This is a study of a small designed protein, a minibinder of 63 residues, set against the Sen15 domain-containing subunit of a tRNA-splicing endonuclease from Tieghemiomyces parasiticus. Enzymes of this family cut introns out of precursor tRNAs. All structures and effects described here are computed, the effects from interface scores, and none has been tested by experiment.

Target sequence: METHPLYPDVAACCQTYPANTAALFQVYCDLLLERKWPEVKAVGSARLGRAVVLGRSRDAPETQLIVPINATEDLSAGLLDLIHAEALVHGPAAVCTLAIVGDDLTVLYYRVQAGIGV

Starting design: GEIEEITLYYSSKGYIYIRFSDDGVRIIVYKEGKPIYEAIALEPVDKEEAIAFAEKLLSVLKN

The starting design meets the target with its fourth strand, the loop after it, and its first helix. Along the strand, the backbones of binder residues I36, E38 and I40 hydrogen-bond with those of target residues G115, Q113 and R111, and L42 in the loop does the same with Y109. Y37 sits against target L80, H84 and A114 and hydrogen-bonds to D81, while I28 and P35 touch I116. In the loop, binder E43 forms a salt bridge with target R35, and V45 meets L108. On the helix, F53 rests on L98, I100 and Y110, and the side chains of K56 and S59 hydrogen-bond to the target's backbone around A71 to L75. Each mutant below is compared with the current lead, which at first is this design.

Problem: A mutant carries two mutations, E to D at position 43, in the loop, and F to E at position 53, on the helix. Does it beat the current lead?

Solution: The modelled interface deteriorates, so the starting design remains the current lead. D43 keeps the salt bridge with target R35. E53 still touches I100 and Y110 but loses L98, and contacts from I28 and P35 to I116 also vanish. A likely reason is that a charged side chain suits this greasy patch less well than an aromatic ring, though the two mutations are not separated.

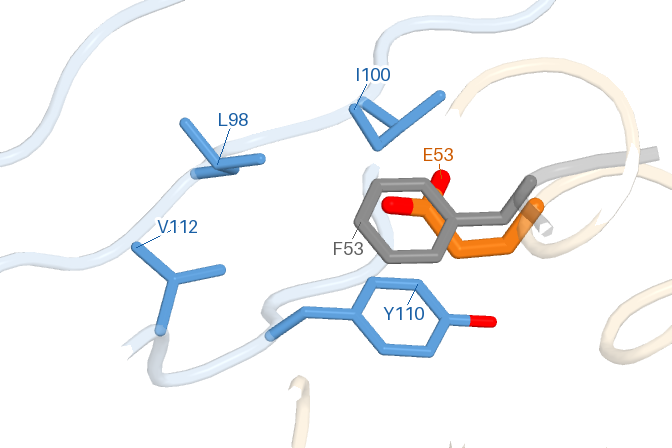
F to E at position 53, with the old side chain gray, the new one orange, and target residues L98, I100, Y110 and V112 blue. The close-ups each come from a single predicted structure, whose polar contacts are dashed; only those that persist from model to model count as bonds in the text.

Problem: Two mutations fall on the fourth strand, E to Y at position 38 and I to E at position 40. What happens to the interface?

Solution: This mutant is predicted to bind better and becomes the current lead. Both residues keep their backbone hydrogen bonds, to Q113 and R111. Y38 gives up a side-chain hydrogen bond to Q113 but lies against Q113 and G115, and E40 adds a salt bridge with R111. Pairing a negative side chain with a positive one probably helps, but Y38 arrives at the same time and may share the credit.

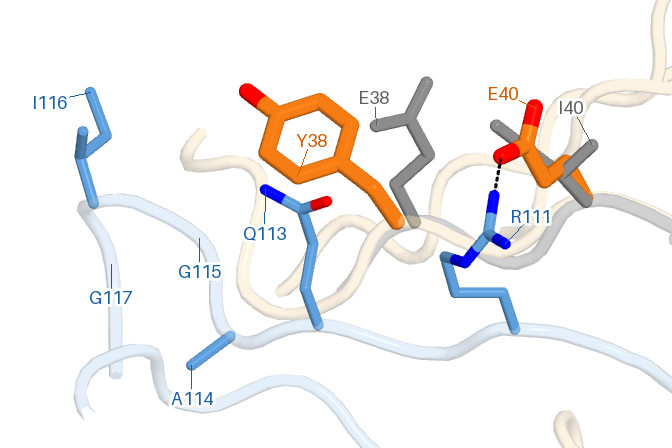
E to Y at position 38 and I to E at position 40, with target residues R111, Q113, A114, G115, I116 and G117.

Problem: Now the strand takes A to R at position 39 and E to D at position 40. Is the shorter acid, beside a large new neighbor, an acceptable swap?

Solution: Predicted affinity decreases sharply, and the current lead stands. A39 had been resting on target V112, and E40 had been paired with R111. The model finds no placement for the mutant that it trusts, so there are no new contacts to read. The long, charged R39 may be hard to fit where a tiny alanine was, but the loss cannot be assigned to either mutation.

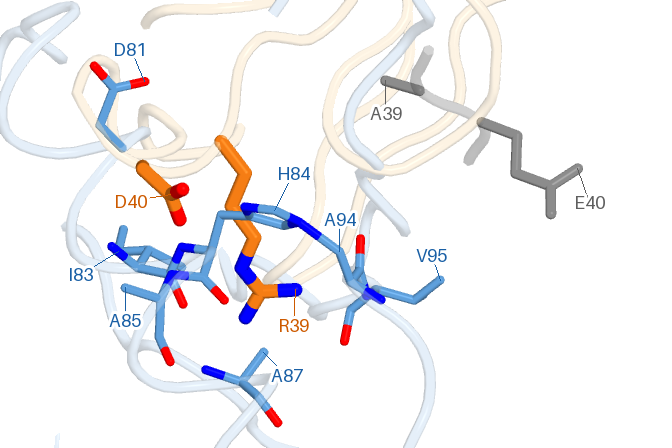
A to R at position 39 and E to D at position 40, laid onto the earlier design's pose, with target residues D81, I83, H84, A85, A87, A94 and V95.

Problem: A mutant has A to H at position 39, on the strand, and L to I at position 42, at the start of the loop. How does it fare?

Solution: It is predicted to bind much worse, leaving the current lead in place. Before the change, A39 touches V112, while L42 lies on Y109 and R111 and shares a backbone hydrogen bond with Y109. Afterwards the predicted complex is too uncertain to interpret. Histidine is much bulkier than alanine, which may matter, whereas leucine and isoleucine are alike in size and greasiness.

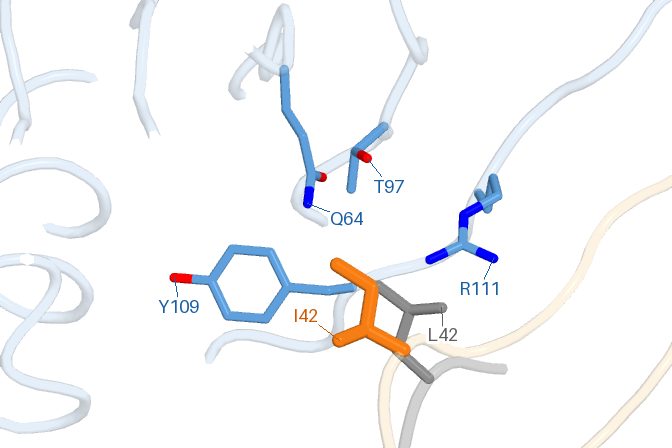
L to I at position 42, with target residues Q64, T97, Y109 and R111.

Problem: The same two positions change differently, A to G at 39 and L to F at 42. Does a smaller residue on the strand and a larger one in the loop work?

Solution: The modelled interaction gets far weaker, and the mutant is dropped. Again no reliable arrangement emerges, so the contacts to V112, Y109 and R111 cannot be followed. Glycine has no side chain to offer V112 and makes a strand more flexible, which may contribute. Bulk at position 39 therefore cannot be the whole story, and F42 remains an equally possible cause.

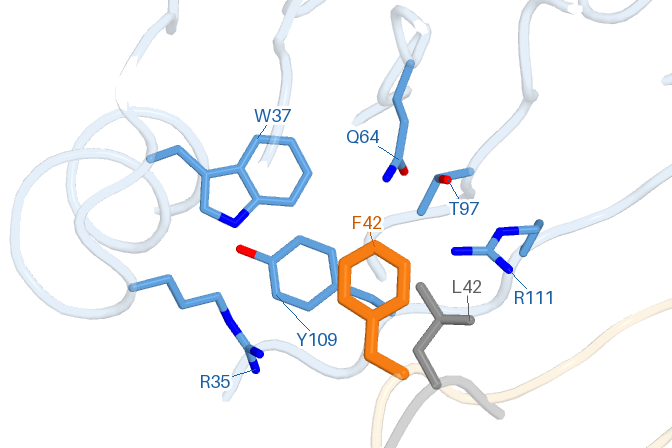
L to F at position 42, with target residues R35, W37, Q64, T97, Y109 and R111.

Problem: On the helix, F becomes L at position 53, and at the chain's end N becomes R at position 63. Is the trade worthwhile?

Solution: The modelled interface improves, and this mutant is the new current lead. L53 keeps Y110 but loses L98 and I100. R63, where asparagine had only grazed A77, now rests on A77 and forms a salt bridge with target D81. Elsewhere, Y37 exchanges its hydrogen bond to D81 for one to H84, and S59 gains contacts at S76 and A77. The new charge pair is the likeliest source of the gain, though no mutant tests it alone.

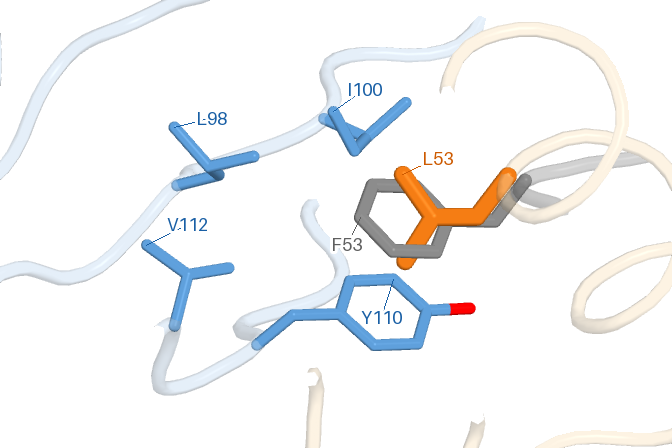
F to L at position 53, with target residues L98, I100, Y110 and V112.

Problem: Two greasy replacements come together, E to L at position 40 on the strand and L to I at position 53 on the helix. Better or worse?

Solution: Much worse, by prediction, so the current lead is kept. E40 had its salt bridge with R111, and L53 its contact with Y110; the mutant's own pose is not dependable enough to show what replaces them. Leucine carries no charge to pair with R111, which fits the decline but does not prove its cause.

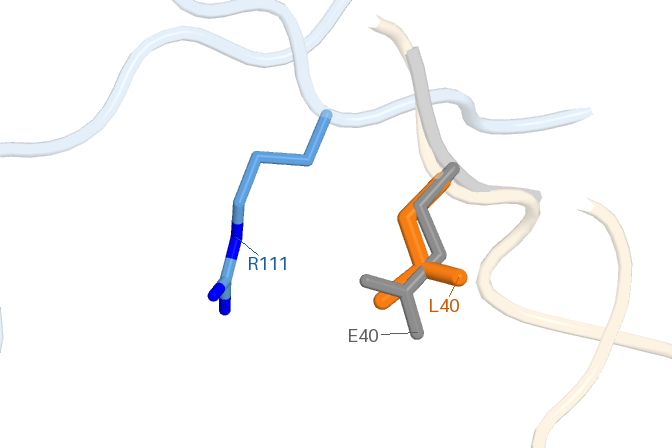
E to L at position 40, with target residue R111.

Problem: Two small residues grow and gain charge, with A to R at position 41 on the strand and S to E at position 59 on the helix. Can the interface take them?

Solution: Predicted affinity falls steeply, and neither mutation is carried forward. A41 had been nestled on Y110, and the S59 side chain had been hydrogen-bonding to the backbones of L75 and A77. The model cannot settle the mutant against the target. Both new side chains are much larger than the old ones, so crowding is a plausible reason at either site.

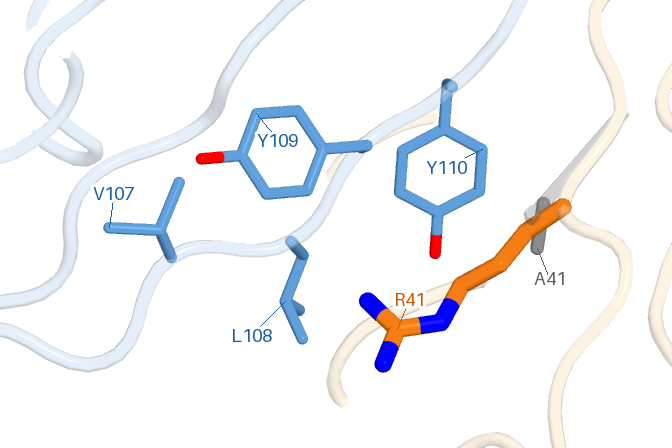
A to R at position 41, with target residues V107, L108, Y109 and Y110.

Problem: The helix takes E to K at position 49, reversing a charge, while position 63 goes from R back to N. What is the effect?

Solution: The modelled interface deteriorates severely, and the current lead survives. E49 had been touching L108, and R63 had been held by A77 and D81. No trustworthy pose is available for the mutant. Asparagine has no charge with which to keep the salt bridge to D81, a probable part of the loss, but K49 could be responsible as well.

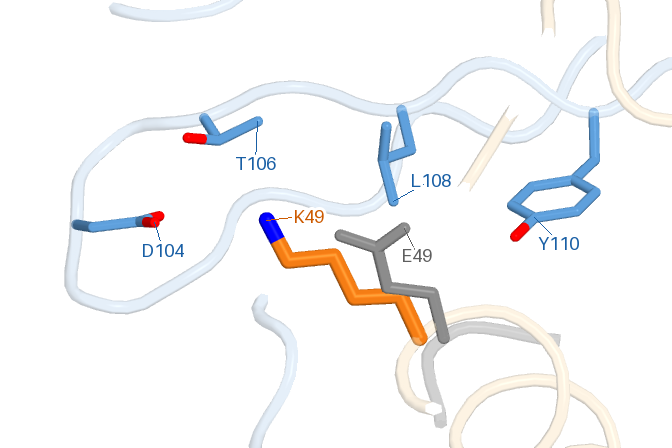
E to K at position 49, with target residues D104, T106, L108 and Y110.

Problem: Consider I to W at position 27, on the third strand, together with V to L at position 45, in the loop. Does more greasy bulk help?

Solution: No; this mutant is predicted to bind far worse and is set aside. I27 had made only glancing contact with Y110, and V45 had sat on L108. The binding arrangement becomes uncertain, so the contacts give no explanation. Both mutations add size, and one or both may simply not fit.

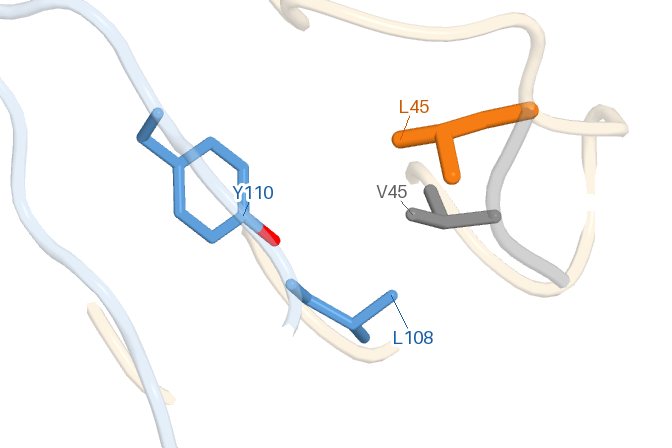
V to L at position 45, with target residues L108 and Y110.

Problem: P becomes L at position 35, on the fourth strand, and E becomes V at position 43, in the loop. Is the negative charge in the loop needed?

Solution: The modelled interface is essentially unchanged, so the current lead is retained. L35 touches I116 just as P35 did. V43 gives up the salt bridge with target R35 but meets L108, and L42 gains contact with Y110. The new greasy contacts may offset the lost charge pair.

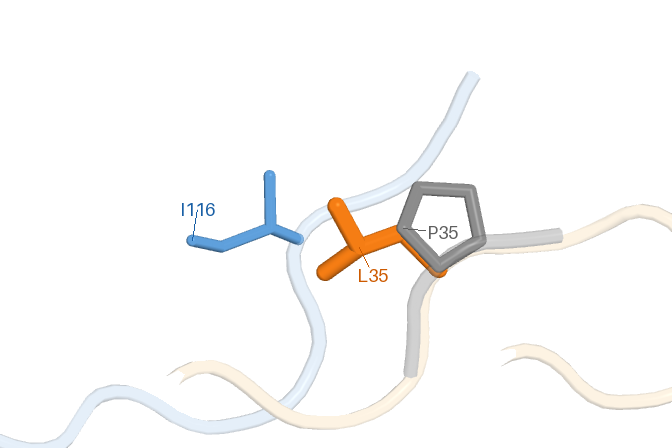
P to L at position 35, with target residue I116.

Problem: Positions 38 and 40 on the strand return to their starting residues, Y to E and E to I. How much does the current lead lose?

Solution: Next to nothing: predicted affinity stays about level, and the current lead is not replaced. Both backbone hydrogen bonds, to Q113 and R111, persist, while I40 has no salt bridge with R111. So the pair that helped the starting design makes little difference here. The strand's backbone pairing, which does not depend on these side chains, may do much of the work.

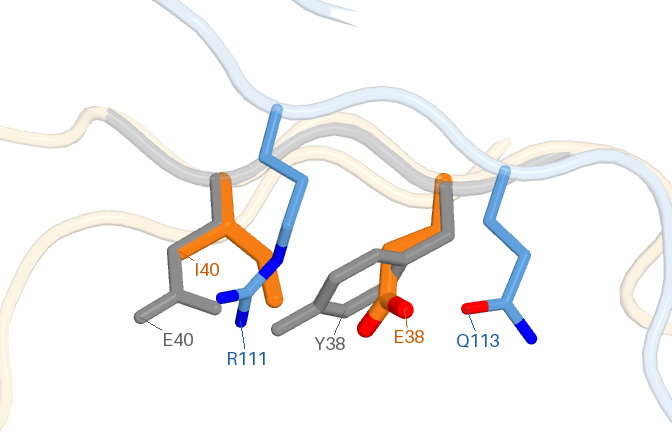
Y to E at position 38 and E to I at position 40, with target residues R111 and Q113.

Problem: Y changes to I at position 37, on the strand, and L to V at position 57, on the helix. Will an aliphatic side chain serve in place of the ring?

Solution: The modelled interaction becomes much weaker, and the mutant is rejected. Y37 had reached L80, H84, V112, Q113 and A114 and hydrogen-bonded to H84, whereas L57 had scarcely met L80. The mutant has no pose worth reading. Isoleucine lacks both the ring and the hydroxyl, which makes position 37 the likelier culprit.

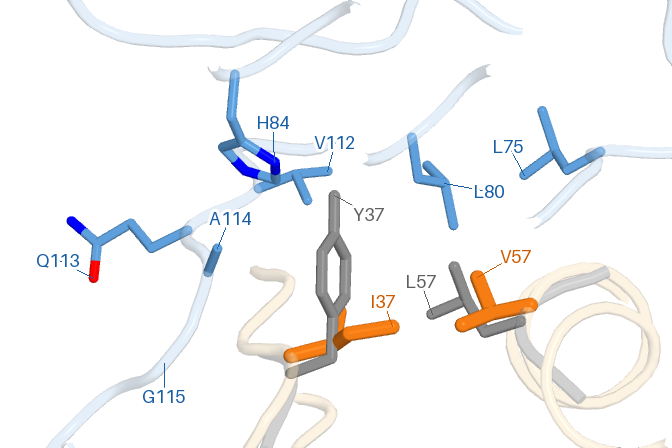
Y to I at position 37 and L to V at position 57, with target residues L75, L80, H84, V112, Q113, A114 and G115.

Problem: Two polar, uncharged residues enter the strand, Y to T at position 38 and E to Q at position 40. Do they hold the target as well?

Solution: By prediction, they hold it far less well, and the current lead continues. T38 actually gains contacts and hydrogen bonds around G115, I116 and G117. Q40 keeps the backbone bond to R111 without the salt bridge, and Y37 leaves H84 and V112 for hydrogen bonds at D81. Losing that charge pair cannot explain so large a drop, since I40 also lacks it; the contacts leave the result unexplained.

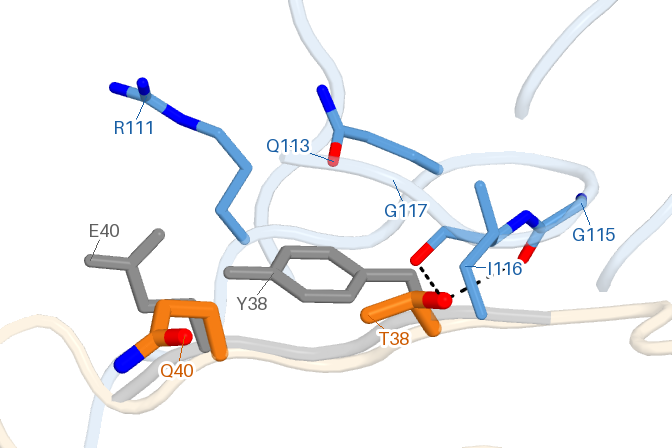
Y to T at position 38 and E to Q at position 40, with target residues R111, Q113, G115, I116 and G117.

Problem: On the strand, Y shrinks to V at position 37, and E becomes K at position 40, facing target R111 with the opposite charge. What follows?

Solution: The modelled interface deteriorates badly, so nothing is carried forward. V37 only brushes L80, Q113 and G115, losing the broad contact and the hydrogen bond to H84. K40 retains its backbone bond but not the salt bridge, and S59 loses some of its contacts. Valine is too small to replace tyrosine's reach, and lysine shares arginine's positive charge, so both mutations may contribute.

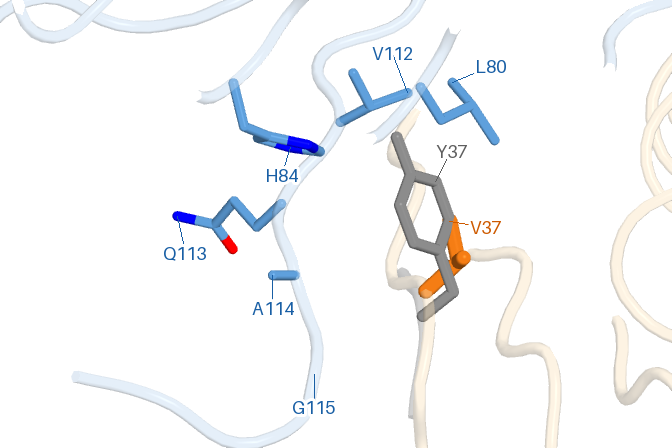
Y to V at position 37, with target residues L80, H84, V112, Q113, A114 and G115.

Problem: Y becomes F at position 37, keeping the ring but not the hydroxyl, and R becomes Y at position 63. Is the ring enough?

Solution: Not in this pairing, which is predicted to bind far worse than the current lead. F37 still covers L80, V112, Q113 and A114 but loses H84 altogether. Y63 finds no lasting partner on the target, and the salt bridge with D81 is gone. Each mutation removes a polar or charged link, so the blame cannot be divided.

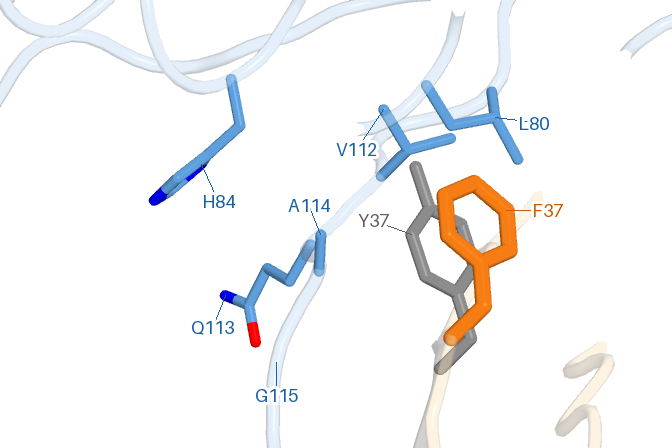
Y to F at position 37, with target residues L80, H84, V112, Q113, A114 and G115.

Problem: Both mutations lie on the helix: E to D at position 49, and L back to F at position 53. How does the mutant compare?

Solution: It is predicted to bind better and takes over as the current lead. F53 regains L98 and I100 while keeping Y110. D49 still touches L108, and its backbone now hydrogen-bonds to Y110. The larger aromatic side chain plausibly covers the greasy patch better, but D49 may also contribute.

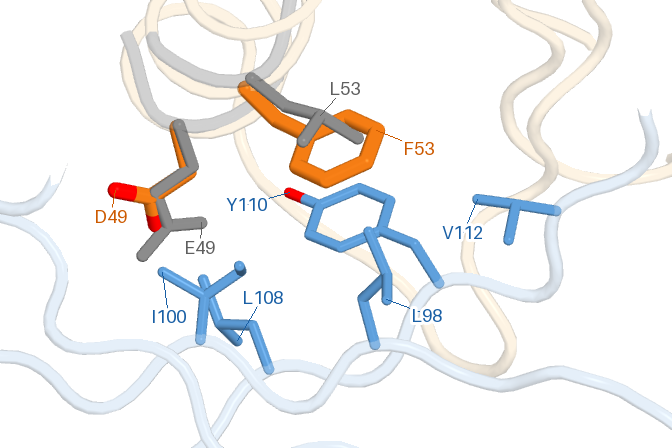
L to F at position 53 and E to D at position 49, with target residues L98, I100, L108, Y110 and V112.

Problem: Two acids are replaced, E by H at position 40 on the strand and E by N at position 43 in the loop. Can other contacts make up for the charges?

Solution: Not fully, as predicted affinity decreases and the current lead holds. H40 lies on R111 and keeps the backbone bond, but the salt bridge is lost. N43 trades its salt bridge with target R35 for contact with L108 and a hydrogen bond to the backbone of Y109. Losing two charge pairs at once may explain the decline.

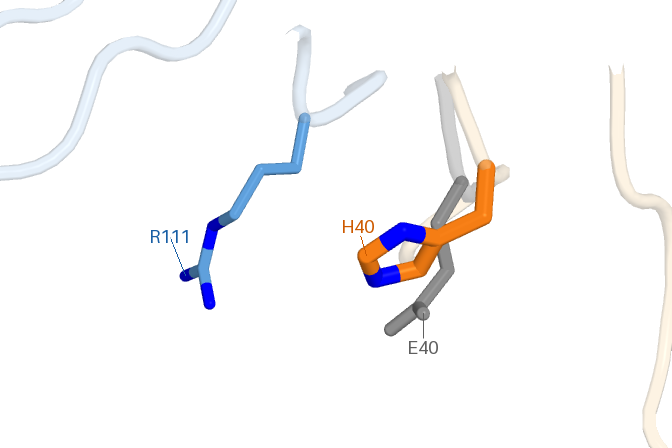
E to H at position 40, with target residue R111.

The best design overall is therefore the mutant with D49 and F53, which also carries Y38, E40 and R63. It is predicted to bind far better than the starting design.

Final design: GEIEEITLYYSSKGYIYIRFSDDGVRIIVYKEGKPIYYAEALEPVDKEDAIAFAEKLLSVLKR

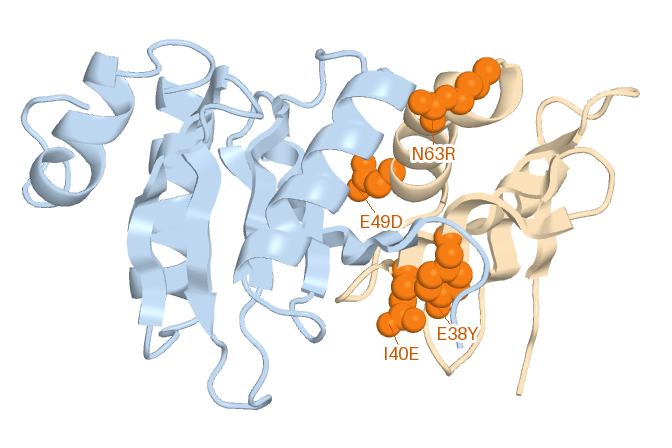
The whole final complex, with the target pale blue, the binder pale orange, and the side chains that differ from the start shown as orange spheres.

What does this target want from a binder? The predictions favor a strand whose backbone pairs with target residues 109 to 115, carrying a tyrosine at position 37 to reach L80, H84 and A114. Isoleucine, valine and phenylalanine there all come with large predicted losses, though always alongside a second mutation. On the helix, position 53 favors a large greasy side chain, best as phenylalanine, over L98, I100 and Y110; glutamate does worse there. An arginine at position 63, facing D81, appears in every improved design from its arrival onward, and both mutants that remove it do far worse, again with partner mutations.

Position 40 is subtler. Glutamate can pair with R111, yet isoleucine does about as well when position 38 also reverts, so the charge looks useful rather than essential. The acid at position 43 likewise seems replaceable, at least by valine. At position 49, aspartate belongs to the best design and lysine to a poor one.

The predictions advise caution at positions 39, 41 and 59, where small residues sit close to the target and every replacement tried accompanies a large loss. Positions 42 and 45 show the same pattern with leucine and valine. Because all these mutations came in pairs, single mutants would be the clearest next test.